User: How can a binder grip a site where tyrosine rings, which favor nonpolar company, lie among arginines, histidines and other groups that need polar partners? The target is a PucR C-terminal helix-turn-helix domain-containing protein from an Actinomycetes bacterium, paired with a 70-residue minibinder.

Target: MTDRPDELQRFYSETLEPLIAYDEQYETELVQTLETFLDRDGNVAQTAQRLYTHRHTVRYRLERVRELSGLDVGSSDGRERLSLGLKAMRVLGIAAPRGPATEAGAEAGRVPGGPQDRQR

Starting binder: NKAKEILDEFLEIVIESIEKEDESLLHTGYDNSLEAAHLEDSSKEERRIVAKIGTKLMNLYFETLDEKNQ

Modelled complex:
């Protein structure tokens, strides 16, 4: 029961930090892909649709997630731990470089005068 | 300039991967492309170009694979 924040930081460092570092190092989208995958309840096809990419590309990225985090997105335990890692990231105040590819966050942030036509 | 050279080489890997039906070669080629861009201390923009265009090249492989596996 000691050092709850320290345990949370350690868990984040072991699961999500390697993914963020990889994305920063190579300018890839592993974290975004993972967040979208979990938001779509582990549905690869829906993830690929949301990301405007091929389902095999999603599988490739998720395999990279497994290699870097040591957690298997194909298992319920792996998905739960990765979801917890994403929540730990938010609790610790660490902003994801890119949110999940969901319309809820983007549309909720829509403001009058925003150039809708200028967004790709 | 470095990004173009890296992507030209990866395109050759993509073509070879299609011919050999070797997805592992594709993945290794993409990973090597990312590493090459990183090791050259390329700008953030150049690394992003390699990652994004490299992904589009991988999609060519996957689309060809899907059509063959009908």
């Amino acid at each position: 029961m000691t050092d709850r924040p320290d345990e949370l930081q350690r868990f984040y460092s072991e699961t999500l930090e390697p993914l963020i570092a990889y994305d920063e190092q190579y300018e890839t989208e592993l974290v975004q892909t993972l967040e979208t995958f979990l938001d779509r309840d582990g549905n690869v096809a829906q993830t690929a649709q949301r990301l405007y990419t091929h389902r095999h590309t999603v599988r490739y990225r998720l395999e990279r997630v497994r290699e870097l985090s040591g957690l298997d997105v194909g298992s319920s335990d792996g998905r739960e731990r990765l979801s917890l890692g994403l929540k730990a990231m938010r609790v610790l105040g660490i902003a994801a470089p890119r949110g999940p590819a969901t319309e809820a966050g983007a549309e909720a942030g829509r403001v009058p005068g925003g150039p809708q036509d200028r967004q790709r | 300039n470095k990004a173009k050279e890296i992507l030209d080489e990866f395109l050759e890997i993509v073509i070879e991967s299609i011919e050999k039906e070797d997805e592992s070669l594709l993945h290794t080629g993409y990973d090597n492309s990312l590493e090459a861009a990183h090791l050259e201390d390329s700008s953030k923009e150049e690394r992003r170009i390699v990652a994004k265009i490299g992904t589009k090249l991988m999609n060519l492989y996957f689309e060809t694979l899907d059509e063959k596996n009908q």

Reply: The starting binder uses two helices. Helix 2 meets target Q25, Y26, T28, Y60 and R64, while helix 3 meets target E27 and the stretch from T53 to T57. All structures and outcomes here are predictions, not measurements.

User: Do the replacements F62D and D66Q leave binding unchanged?

Reply: No, predicted binding falls sharply. In helix 3, F62 originally rests against target H54, H56 and T57, while D66 hydrogen-bonds to target H54 and pairs with R55. The variant cannot be placed reliably. Losing the ring, the salt bridge or both may be responsible.

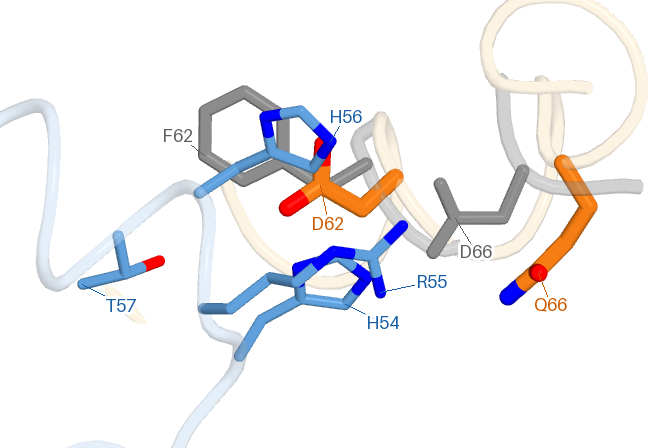
F62D and D66Q on the earlier pose, with old side chains gray, new ones orange, and target H54, R55, H56 and T57 blue. The close-ups each come from a single predicted structure, whose polar contacts are dashed; a bond that most other predictions lack is treated as absent in the text.

User: Does T55N hurt binding?

Reply: Yes, it is predicted to hurt badly. This helix 3 threonine only grazes target T53, T57 and R61, and asparagine still grazes the latter two. Such faint contacts do not explain the loss.

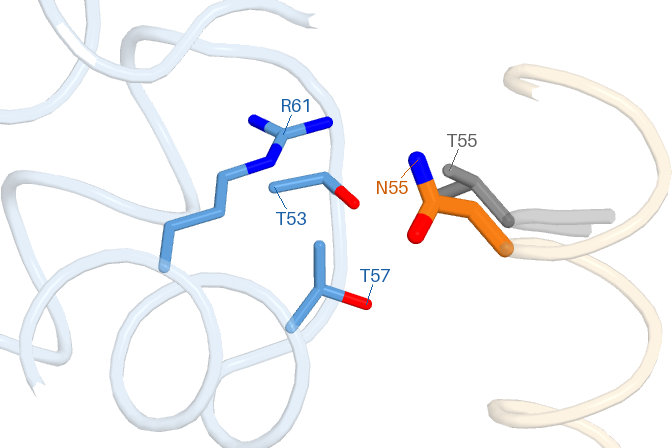
T55N beside target T53, T57 and R61.

User: Could Y30Q with K44R give a tighter hold?

Reply: No, the modelled hold is far looser. Binder Y30 lies against target Y60, and binder K44 forms a salt bridge with target E27, but the variant has no dependable pose. Arginine keeps the charge, making the lost ring a plausible, unproven cause.

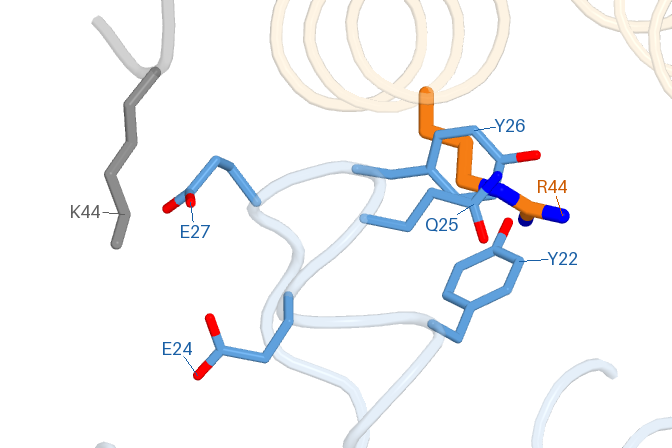
K44R on the earlier pose, near target Y22, Q25, Y26 and E27.

User: Can you tell me whether S33M with D41L damages the interface?

Reply: No, predicted binding benefits, and this becomes the running best. Neither position, in helix 2 and a loop respectively, touches the target steadily before or after. Elsewhere, binder A51 and M58 gain contact with target E27 and T57 respectively, while binder R47 lets go of target Q25 and E27. The benefit may be indirect, through how the helices settle.

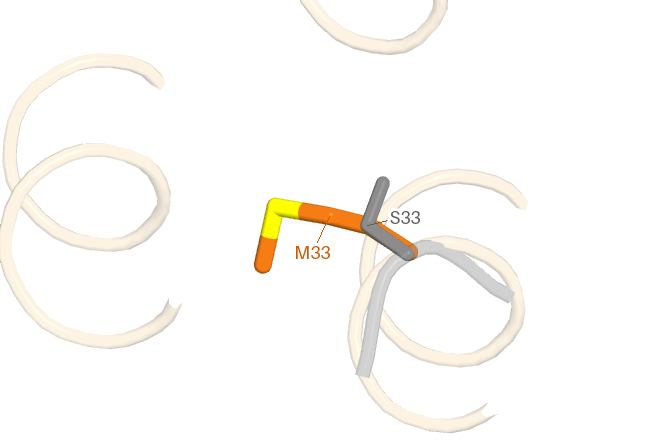
S33M with the old binder overlaid on the new pose and no target residue close enough to draw.

User: Does adding E35F and D66N leave binding unchanged?

Reply: No, computed binding drops steeply. Binder position 35 trades its hydrogen bond to target Y26 for packing. Binder N66 merely brushes target H56, giving up the links to H54 and R55. Target H54 also loses binder F62, though it gains a hydrogen bond from binder E63. The new contacts seem poor compensation.

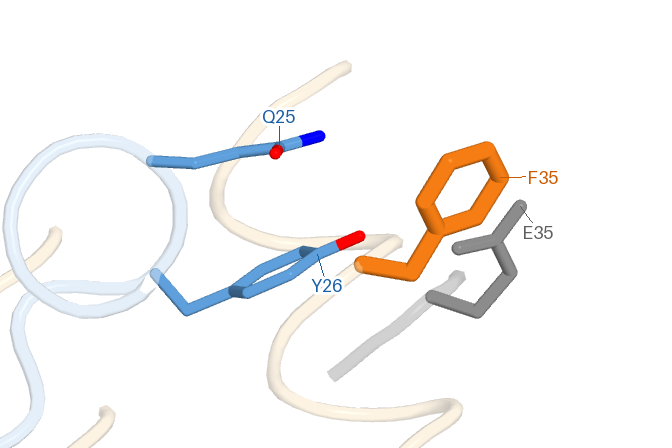
E35F beside target Q25 and Y26.

User: Do R48E, A51V and E63D hurt binding?

Reply: Yes, severely, according to the prediction. In helix 3, positions 48 and 51 still touch target E27, and 63 still skims target H54. The pose shifts, and target E27 gains a salt bridge with binder R47 but loses packing with binder K44. Although R48E removes a positive charge near target R98, it puts a negative one beside E27, where repulsion may contribute.

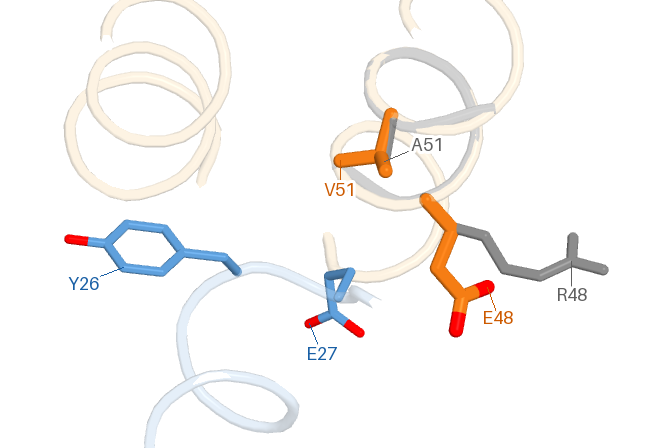
R48E and A51V near target Y26 and E27, with the old binder overlaid on the new pose.

User: Could L34D with F62H tighten the hold?

Reply: No, a much looser hold is expected, with no reliable placement. Binder L34 nestles against target Y26 and T28, and binder F62 against target H54 and H56. Making both more polar probably weakens packing on both helices, especially as aspartate is costly to pull out of water.

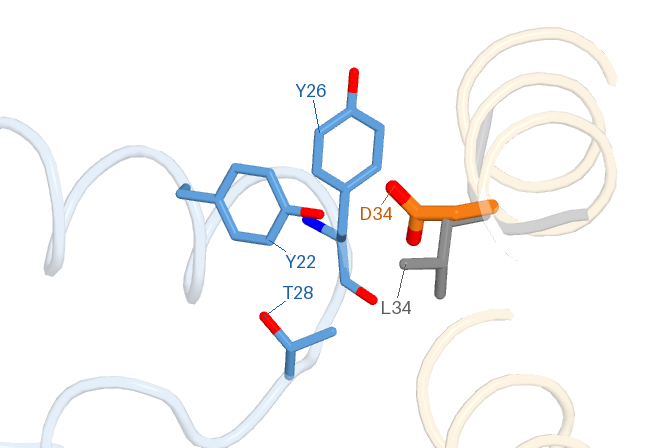
L34D on the earlier pose, near target Y22, Y26 and T28.

User: Would E35K damage the interface?

Reply: Yes, predicted binding suffers. The helix 2 glutamate hydrogen-bonds to target Y26, whereas lysine hardly reaches it. Charged lysine cannot accept a hydrogen bond from the tyrosine hydroxyl, which likely explains the loss.

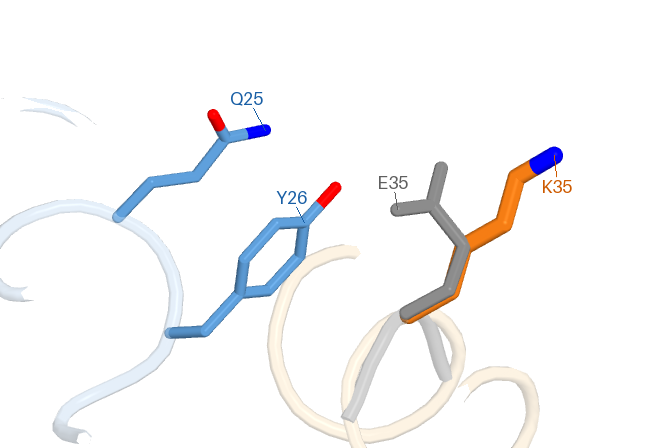
E35K beside target Q25 and Y26.

User: Is binding unchanged by L34R, R48Y and E63D?

Reply: No, modelled binding goes far down, and no trustworthy pose emerges. In the running best, L34 sits against target Y26 and T28, R48 touches target E27, and E63 grazes target H54. A charge in leucine's place may be costly, but the replacements cannot be separated.

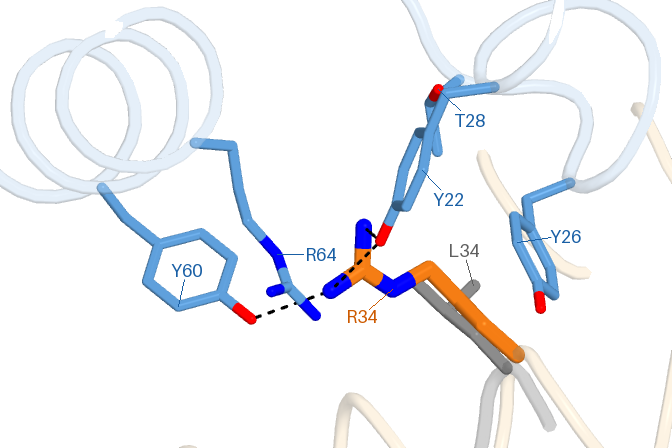
L34R among target Y22, Y26, T28, Y60 and R64.

User: Does L34I with E35K hurt binding?

Reply: Yes, the predicted harm is large. Both original residues engage target Y26, and the variant finds no convincing placement. E35K alone costs less, suggesting that isoleucine, which branches nearer the backbone, fits less well than leucine.

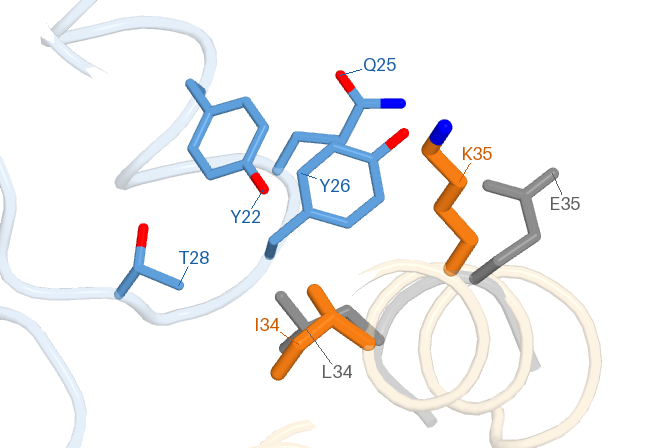
L34I and E35K near target Y22, Q25, Y26 and T28.

User: Could L34A with L60H strengthen the grip?

Reply: No, the computed grip is much weaker. Alanine keeps contact with target Y26 but loses T28, and binder M58 leaves target T57. Binder position 60 has no lasting target contact either way. Reduced packing, a disturbed binder fold or both could be responsible.

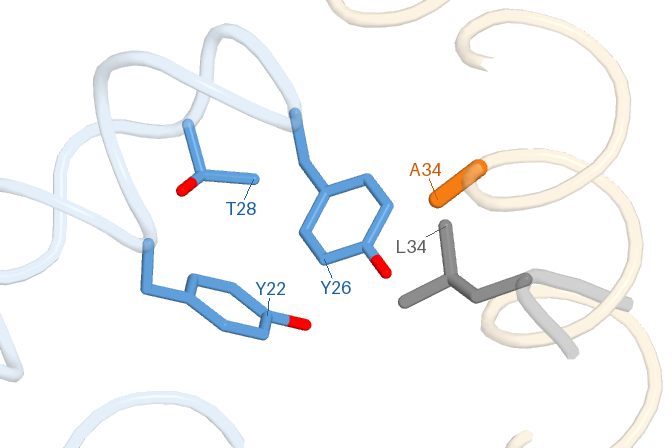
L34A near target Y22, Y26 and T28.

User: Can you say whether Y30F damages the interface?

Reply: Yes, binding is expected to suffer. Either ring on helix 2 lies against target Y60, and binder E35 even gains packing with target Y26. The hydroxyl appears useful, though the contacts do not show why.

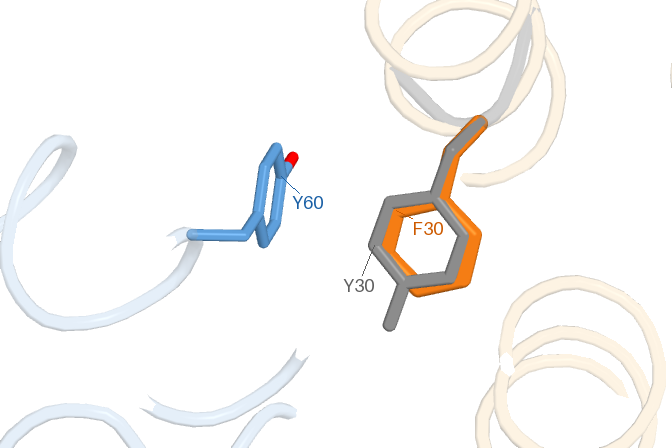
Y30F beside target Y60, with the old binder overlaid on the new pose.

User: Does E63Q leave binding unchanged?

Reply: Yes, predicted binding is about the same. The pose shifts, but both side chains only skim target H54, so this charge seems dispensable. The running best keeps E63.

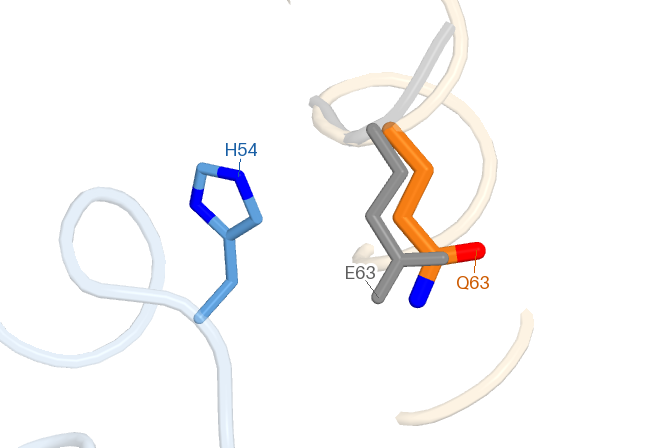
E63Q beside target H54, with the old binder overlaid on the new pose.

User: Does N59D hurt binding?

Reply: No, it is predicted to help, and it joins the running best. On helix 3, aspartate keeps asparagine's hydrogen bonds to target T53 and T57, packs against T53 and H54, and adds a hydrogen bond to the H54 backbone. With two accepting oxygens, a carboxylate probably suits this cluster of hydroxyls and backbone NH better than an amide.

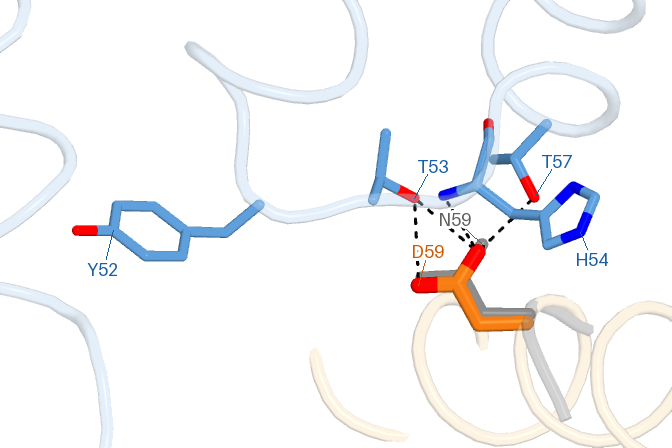
N59D among target Y52, T53, H54 and T57.

User: Could H27L, D31E and L65I give a tighter hold?

Reply: Yes, the modelled hold is tighter, and all three carry forward. Binder L27 rests on target Y60, as histidine does. Binder E31 keeps the hydrogen bond to that tyrosine and adds packing, but lacks aspartate's salt bridge to target R64. Binder position 65 makes no steady contact either way. Binder K52 loses a salt bridge to target E29, and binder M58 loses contact with target Y60. A better fit of helix 2 around that ring may outweigh these losses, though no single replacement can take credit.

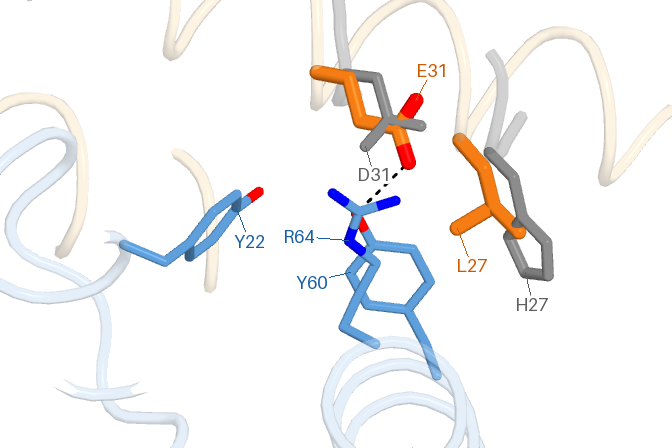
D31E and H27L near target Y22, Y60 and R64.

User: Would T55P damage the interface?

Reply: Yes, computed binding weakens. Proline still brushes target T57 and R61 but, like asparagine, loses the faint touch on T53. Threonine may fit this spot better than either, and proline could also strain helix 3.

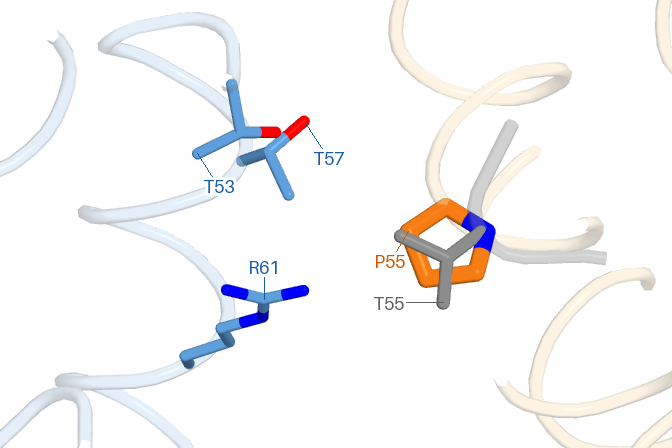
T55P beside target T53, T57 and R61.

User: Do K52R and D66Y leave binding unchanged?

Reply: Yes, predicted binding is essentially level, so neither is kept. Binder position 52 goes from no steady contact to grazing target P100. Binder Y66 leans on target H56 in place of aspartate's polar links to H54 and R55, so packing may offset their loss.

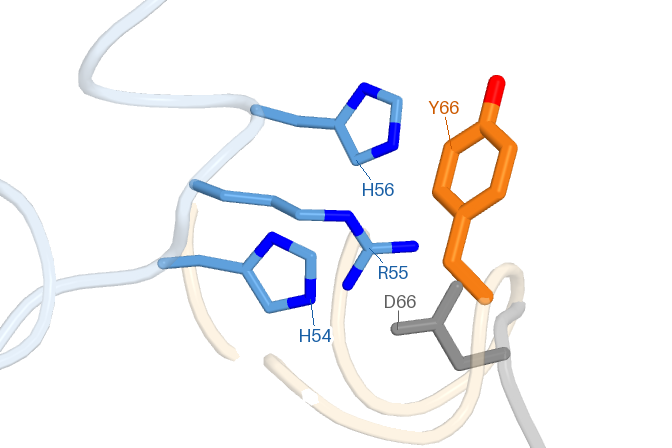
D66Y beside target H54, R55 and H56.

User: Which design is best overall?

Reply: The one carrying H27L, D31E, S33M, D41L, N59D and L65I. It is predicted to bind far better than the start, with a confidently modelled interface.

Final binder: NKAKEILDEFLEIVIESIEKEDESLLLTGYENMLEAAHLELSSKEERRIVAKIGTKLMDLYFETIDEKNQ

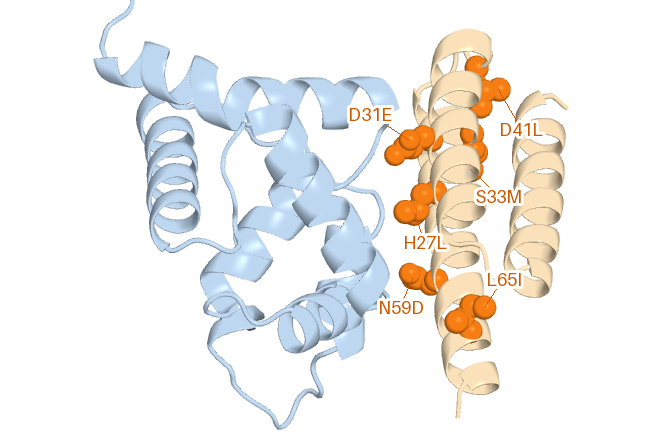
The final complex, with the target pale blue, the binder pale orange and side chains that differ from the start as orange spheres.

User: What does this target want from a binder?

Reply: On binder helix 2, the predictions favor packing and hydrogen-bond acceptors around the target's tyrosines: L27, Y30 and E31 at target Y60, and L34 and E35 at target Y26. Binder H38 also engages target Q25 and Y26, though it is never varied. M33 and L41 help as a pair without steady target contact.

On helix 3, they favor a carboxylate at 59 for target T53, H54 and T57, and threonine at 55. Combined replacements suggest, less firmly, keeping positive side chains at 44 and 48 near target E27, and phenylalanine at 62 against target H54 and H56. Binder position 63 tolerates glutamine, and 66 works as aspartate or, alongside K52R, as tyrosine.

The predictions argue against lysine at binder position 35, acid beside target E27, and polar replacements at binder packing positions 30, 34 and 62. Even conservative changes such as Y30F, and probably L34I, carry a predicted cost.